# A minibinder against a Parcubacteria phosphoesterase

A tryptophan on a β-strand marks the binding site on this phosphoesterase from the Parcubacteria group. The site also holds leucines, a phenylalanine-bearing loop and several lysines. All structures and binding effects described here are computed, not measured, and may be mistaken.

Target sequence: MKIAIISDTHDNIPNIEKLLSFLKKEGIKTIIHCGDVCNIEVIKKLEENFKSKIYLTLGNADLREKIKQEIKNIKLFEDYGEIDIESLKIAFCHKPILAEKISQEKKYDFIFHGHTHKPWLKKNGNCIIANPGNLAGVVFKPTFAILDTETRKLSLKILEKI

Starting binder: RKSREEMIELFKELQKKEGKEIISVEWLNTDDEEDFENVLELAMYILTYYYKKGELSEEDYNYYMEAIEDYLQ

The predicted pose of the binder on its target:
């Protein structure tokens, strides 16, 4: 299956809408969001317009008490998230320092994070630690990643080119 | 024109020289040409960012931008 990896959406509703349109067209039914949603309206947009599974961790700018109300198709993780999909062990968090810590504590196939807004990929043994970039387009162009769980291929996408 | 491997080595050299992370060379290590070209295009924006901040010399900025543009033709 294919999984969308996004982060740092902030309040850029138009970029989120463009992403969701692409995911619908491609039949992608899972989102991992590495935090900094920042705005309850973004949470509502995701919940209303993506009826499949959303895994979300909180970032520095997130107001945790407001986000708890929006859990219908969103599975919320406060510190870092952990999921098993098709024999892959995946973790996700917001800050790169936590991603590095997690990589030392358990064996994962992938660890995703955000915070820096800059897309990045690092290998730590058999684990890939990756930042999909920021979807909001703060400082760097809006980007996201697609993981194909069958091939284990991670692709970086530029939002403006989809 | 440079090969994909030569482009990757160029970024390794720049990052070593400047001590700056322009783009992950592991993102460039892909079998998919479209993915490779997307990462190079993104690298152009990151190079421009560091250049505008005064954290990349005009000489290096121009050299790396030209190498990418030639590859992407």
């Amino acid at each position: 299956m294919k999984i969308a990896i996004i982060s740092d959406t902030h309040d850029n509703i138009p970029n989120i809408e463009k992403l969701l349109s692409f995911l619908k067209k491609e039949g992608i039914k899972t989102i991992i969001h590495c935090g900094d949603v920042c705005n309850i309206e973004v949470i509502k947009k995701l919940e209303e317009n993506f009826k499949s599974k959303i895994y979300l961790t909180l970032g520095n700018a997130d107001l945790r008490e407001k986000i708890k109300q929006e859990i219908k198709n969103i599975k919320l993780f406060e510190d870092y998230g952990e999921i098993d999909i098709e024999s892959l062990k995946i973790a996700f968090c917001h800050k790169p320092i936590l991603a590095e810590k997690i990589s030392q504590e358990k064996k994962y196939d992938f660890i995703f994070h955000g915070h820096t807004h800059k897309p990045w990929l690092k290998k730590n043994g058999n684990c890939i630690i990756a930042n999909p970039g920021n979807l909001a387009g703060v400082v760097f162009k809006p980007t996201f990643a697609i993981l194909d769980t069958e091939t284990r291929k991670l692709s970086l996408k530029i939002l403006e080119k989809i | 024109r440079k090969s994909r491997e030569e482009m990757i080595e160029l970024f390794k050299e720049l990052q070593k020289k400047e001590g700056k992370e322009i783009i992950s060379v592991e993102w460039l290590n892909t079998d998919d040409e479209e993915d490779f070209e997307n990462v190079l295009e993104l690298a152009m924006y990151i190079l421009t960012y560091y250049y505008k901040k005064g954290e990349l010399s005009e000489e290096d900025y121009n050299y790396y931008m030209e190498a990418i543009e030639d590859y992407l033709q």

Residues numbered above 100 belong to the target, and all others to the 73-residue binder. A binder loop lies against Trp120 and Leu121, while the binder's second helix runs past Ile158, Lys141 and Phe140. Each variant is made from, and compared with, the current lead, which at first is the starting binder.

1. The binder receives Glu21Leu, and the predicted outcome is no change in binding. This loop position keeps its backbone hydrogen bond to Lys118 but stops packing on Trp120. Elsewhere, Asp32 and Asp35 lose their salt bridges to Lys153, apparently at little cost.

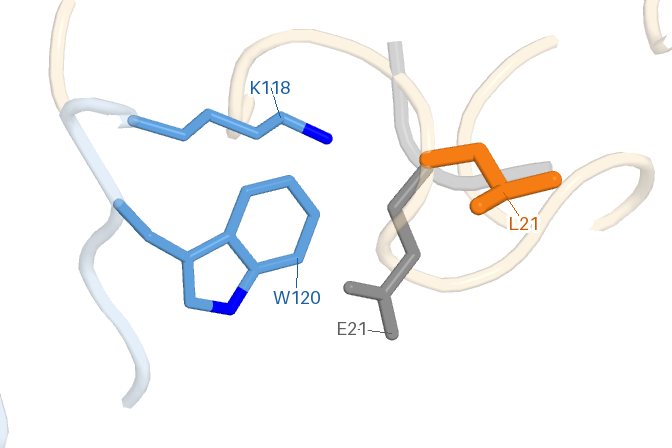
Glu21Leu beside Lys118 and Trp120, with the old side chain gray, the new one orange and target residues blue. Dashes in these pictures mark polar contacts in a single prediction; the text goes by what most predictions agree on, which may be fewer bonds.

2. Trp27Tyr is assessed, and the computed verdict is neutral. The loop tryptophan packs on Trp120, Leu121, Leu154, Ser155 and Leu156. Tyrosine keeps all but Ser155, adds Pro119 and hydrogen-bonds to the Asn131 backbone. Either aromatic ring seems to suit this largely nonpolar patch.

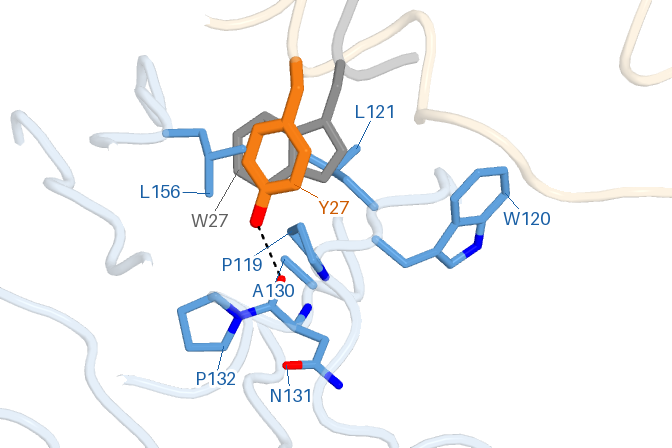
Trp27Tyr among Pro119, Trp120, Leu121, Asn131 and Leu156.

3. Against the current lead, Glu21Asp+Ser24Asn ties on predicted affinity. Aspartate reproduces the glutamate's contacts. Asparagine, in the same loop, keeps the serine's packing on Leu121 and hydrogen bond to its backbone, giving up only Trp120.

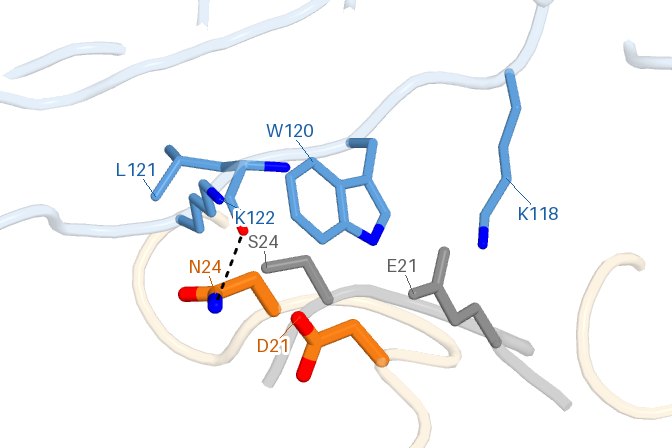
Glu21Asp+Ser24Asn near Lys118, Trp120 and Leu121.

4. With Glu26Gln in the binder, modelled affinity holds. This loop residue trades packing on Leu121 for packing on Lys122 and a hydrogen bond to the Lys123 backbone. The exchange seems even, and the negative charge dispensable.

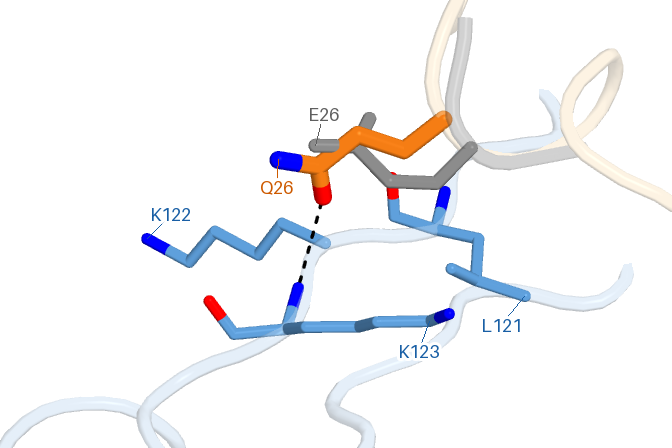
Glu26Gln beside Leu121, Lys122 and Lys123.

5. When Tyr50Asn is introduced, predicted binding stays steady. The tyrosine, on the second helix, only grazes Lys118, and asparagine makes no lasting contact, so there is probably little to lose.

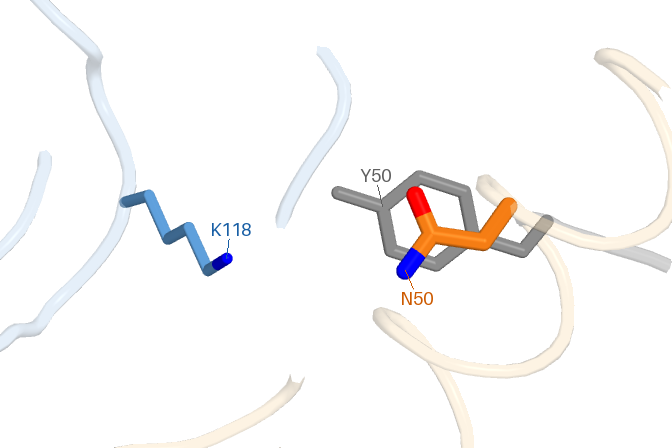
Tyr50Asn near Lys118.

6. The mutation Ser24Thr leaves computed binding unchanged. Threonine still packs on Leu121 but loses both Trp120 and the hydrogen bond to the Leu121 backbone. That bond does not appear essential here.

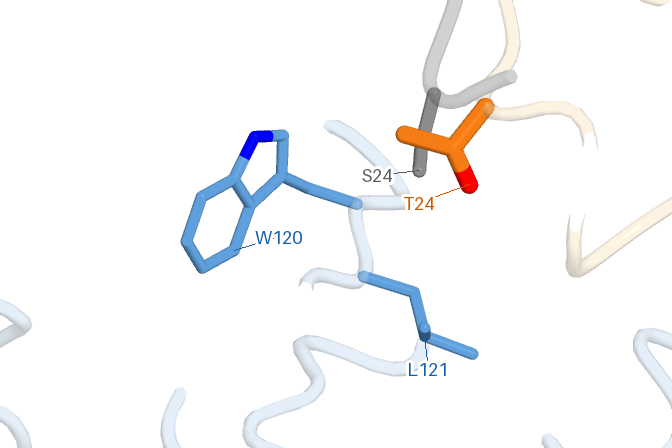
Ser24Thr beside Trp120 and Leu121.

7. For Ser24Glu+Glu41Arg, the predicted verdict is a loss. No reliable binding geometry emerges, so new contacts cannot be read. Arginine puts a positive charge where Glu41, on the second helix, pairs with Lys161, and glutamate may crowd the serine's place against Trp120. Either could be responsible.

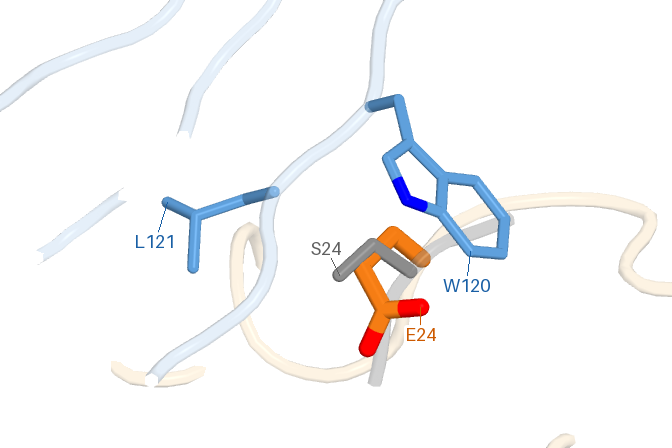
Ser24Glu, one of the two mutations, with Trp120 and Leu121.

8. Against the current lead, Tyr45Glu wins on predicted affinity. The tyrosine, on the second helix, packs only on Lys141. Glutamate keeps that contact, adds Phe140 and hydrogen-bonds to the Lys141 backbone, while Leu42 exchanges Pro119 for Leu156 and Ile158. A slender side chain with a polar tip seems to fit this target loop better than a ring. This variant becomes the current lead.

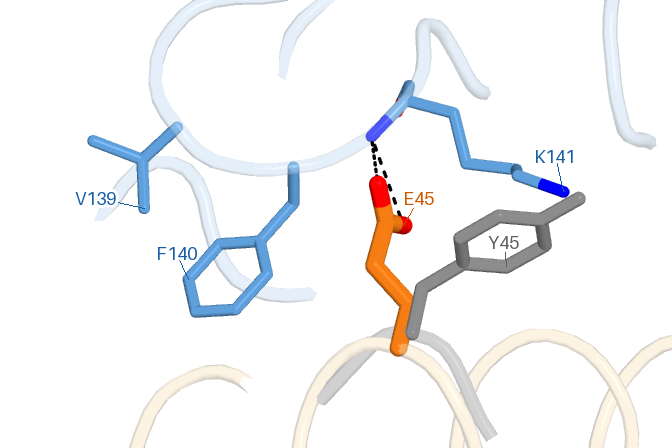
Tyr45Glu against Val139, Phe140 and Lys141.

9. With Glu21Asp on its own, expected affinity holds. The shorter acid retains the packing on Trp120 and the backbone hydrogen bond to Lys118. Asp31 replaces Asp32 and Asp35 as the partner of Lys153, suggesting that these salt bridges are interchangeable.

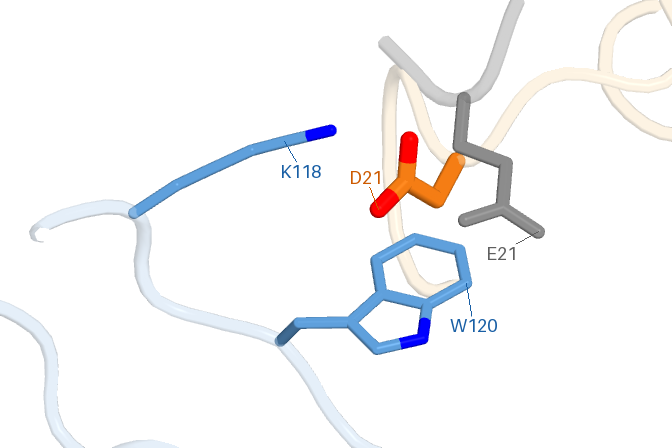
Glu21Asp with Lys118 and Trp120.

10. When Glu41Ser enters the current lead, modelled binding holds steady. Salt bridges to Lys141 and Lys161 and packing on Ile158 give way to a hydrogen bond to Lys161. Ion pairs can contribute little when water competes for both partners, which may be the case here.

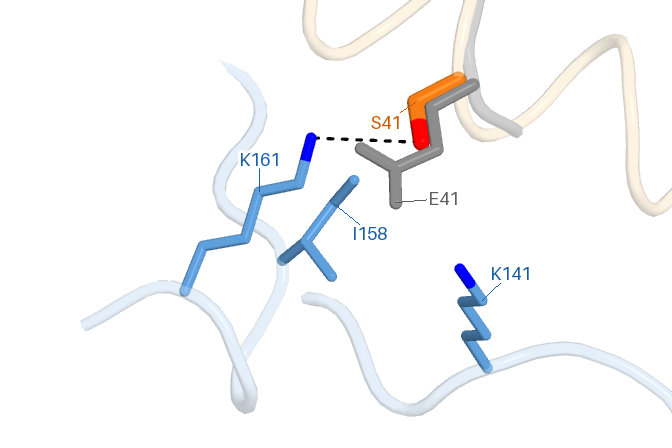
Glu41Ser near Lys141, Ile158 and Lys161.

11. The binder receives Ile22Thr, with no change in predicted binding. This loop position loses its backbone hydrogen bond to Lys118 and now only brushes that residue. Tyr50 settles against the same lysine, perhaps compensating.

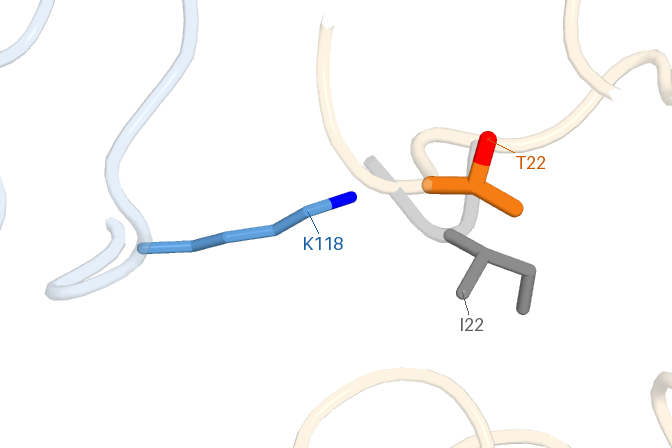
Ile22Thr beside Lys118.

12. Val39Lys+Tyr50His is assessed, and the computed verdict is a gain. Both positions lie on the second helix and previously make only glancing contact. Lysine packs on Leu156, plausibly through its long hydrocarbon stem, and histidine hydrogen-bonds to Lys118. Trp27 also reaches Pro119. Neither mutation can be credited separately, and both pass into the current lead.

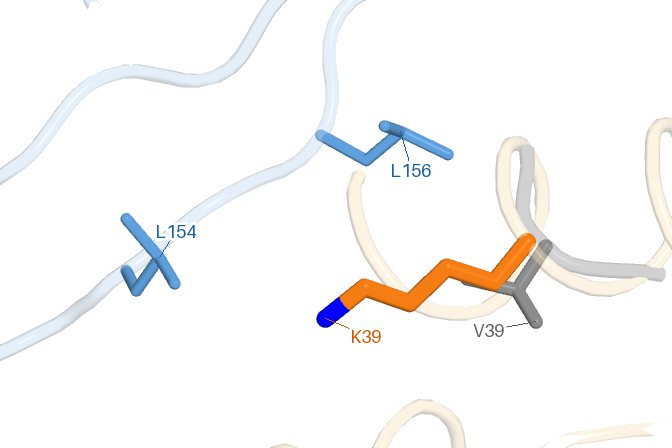
Val39Lys, one of the two mutations, with Leu154 and Leu156.

13. Against the current lead, Asp31Asn+Glu45Asp loses on predicted affinity. In the binder loop, Asn31 gives up the salt bridge to Lys153. Asp45 keeps the hydrogen bond to the Lys141 backbone and gains a salt bridge to that lysine, but no longer packs on Phe140. Shorter reach may be the cause, although the two mutations are not separated.

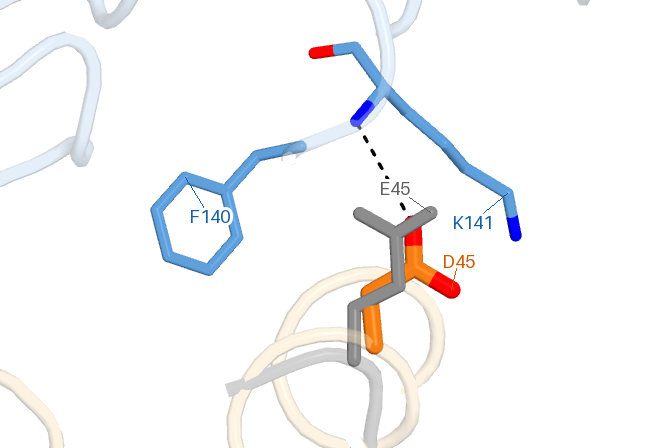
Glu45Asp, one of the two mutations, with Phe140 and Lys141.

14. With Leu42Asp in the binder, predicted affinity falls sharply. From the second helix, the leucine packs among Pro119, Lys141, Thr143, Leu156 and Ile158, whereas the variant has no dependable bound arrangement. Burying a carboxylate on this mostly nonpolar surface would strip it of water with little in return, a likely explanation.

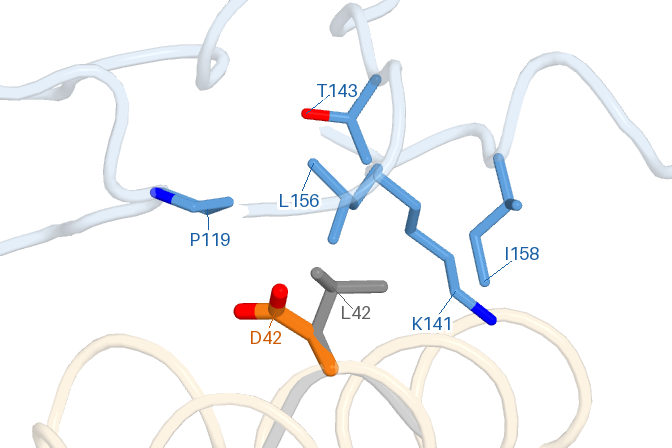
Leu42Asp, laid onto the earlier design's pose, among Pro119, Lys141, Thr143, Leu156 and Ile158.

15. When Glu45Gln is introduced, computed binding holds steady. Glutamine stops packing on Lys141 but keeps Phe140 and the hydrogen bond to the Lys141 backbone. Length and a hydrogen-bonding tip therefore seem to matter more here than charge. Glutamate stays in the current lead.

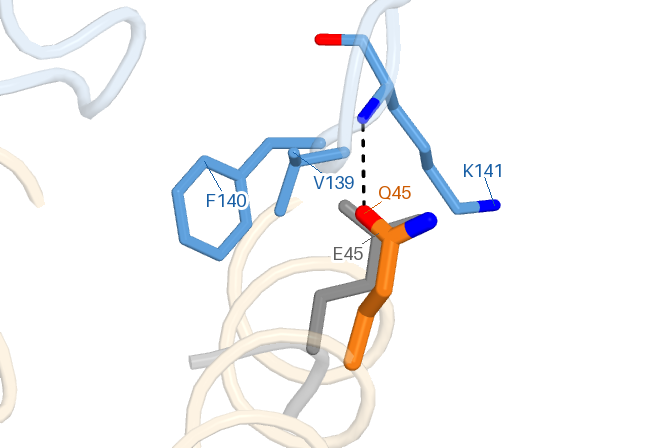
Glu45Gln against Val139, Phe140 and Lys141.

16. The mutations Ile23Val+Asp35Val bring a large decline in predicted binding. Ile23, in the loop, hardly meets Trp120, while Asp35, on the second helix, packs on Ser155 and hydrogen-bonds to the Leu156 backbone. Neither valine holds a contact, and the binder docks differently. Losing the aspartate's polar anchor is a plausible cause, but Ile23Val may share the blame.

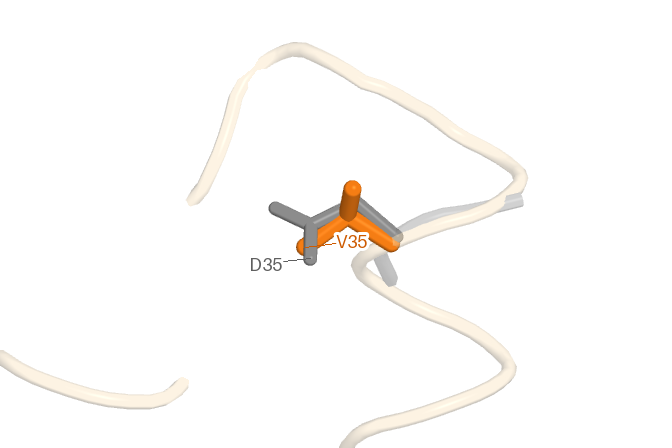
Asp35Val, one of the two mutations, with the old binder laid onto the new pose and no target residue close enough to draw.

17. For Glu45Met+Ile46Met, the modelled verdict is a loss. Met45 packs on Lys141 without the backbone hydrogen bond, and its helix neighbour Met46 keeps Lys118. Both lose Phe140, and Leu42 loses Lys141 and Thr143. The helix seems to sit less snugly, though neither mutation is isolated.

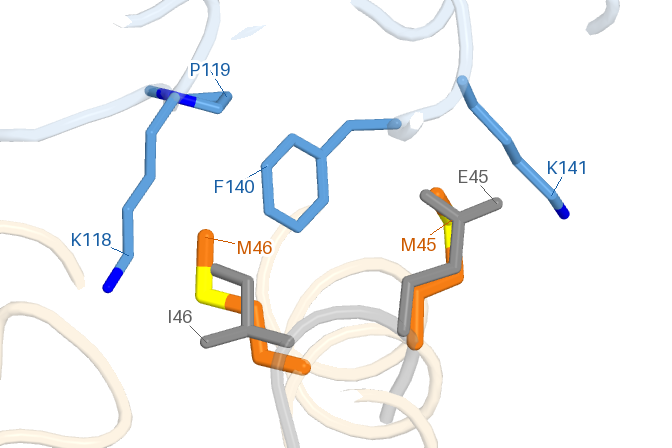
Glu45Met+Ile46Met near Lys118, Pro119, Phe140 and Lys141.

18. Against the current lead, Phe11Met wins on predicted affinity. The position lies on the first helix, and neither residue makes a lasting target contact. Trp27 gains Ala130 while Glu26 and Asn38 each lose an interaction, but these shifts do not clearly explain the result. The mutation is carried forward.

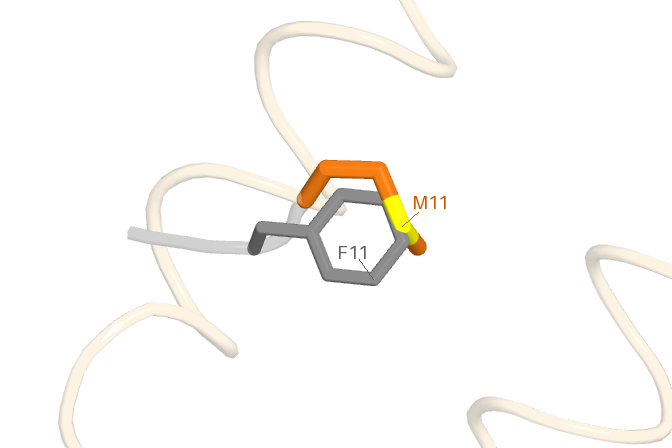
Phe11Met, with no target residue close enough to draw.

19. With Ser24Met in the binder, expected affinity falls. Methionine packs on Trp120 but loses the hydrogen bond to the Leu121 backbone, and Trp27 loses Ala130. Since threonine lacks that bond without penalty in an earlier lead, the longer side chain may be the problem, perhaps by unsettling the loop. Serine is retained.

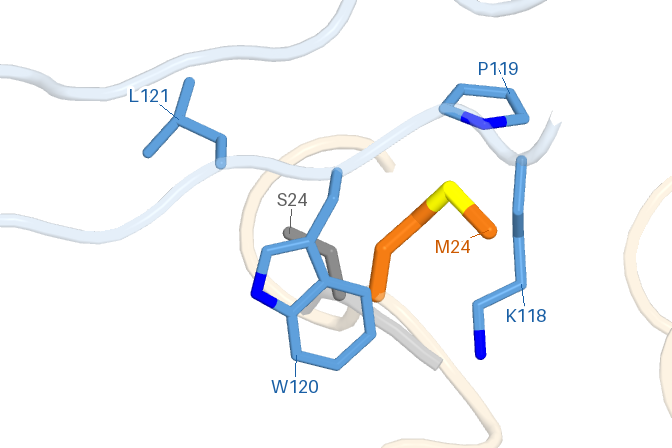
Ser24Met near Lys118, Pro119, Trp120 and Leu121.

The best design overall is variant 18, which carries Phe11Met+Val39Lys+Tyr45Glu+Tyr50His. Its predicted binding is far better than that of the starting binder, and its interface is modelled with confidence.

Final binder: RKSREEMIELMKELQKKEGKEIISVEWLNTDDEEDFENKLELAMEILTYHYKKGELSEEDYNYYMEAIEDYLQ

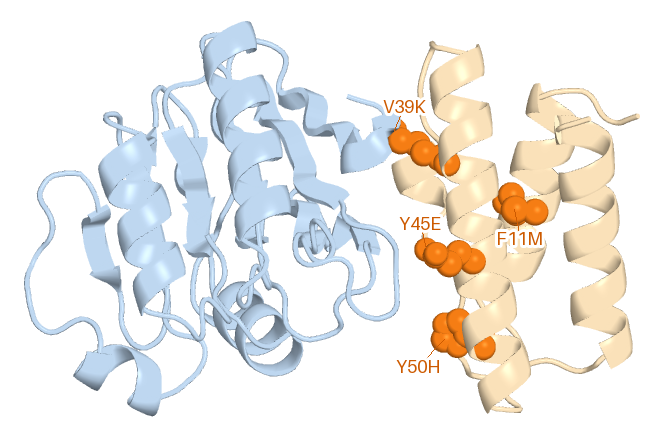
The final complex, with the target pale blue, the binder pale orange and the side chains that differ from the start as orange spheres.

The predictions favor a binder that covers the target's nonpolar surfaces and hydrogen-bonds to its backbone. In the binder loop, they favor an aromatic ring at 27, tryptophan or tyrosine, against Trp120, Leu121 and Leu156, with a compact polar residue at 24. On the second helix, they favor leucine at 42 and glutamate or glutamine at 45, reaching both Phe140 and the Lys141 backbone. Ile46 and Tyr49 complete the packing on Phe140. Lys39 and His50 are favored as a pair, and Met11 for reasons that remain unclear.

Positions 21, 22 and 26 tolerate the mutations tried, and individual salt bridges to the target's lysines appear expendable. The predictions argue most clearly against aspartate at 42, and also against methionine at 24. On the less certain evidence of paired mutations, they discourage valine at 35, arginine at 41 and changes at 45 or 46 that give up Phe140.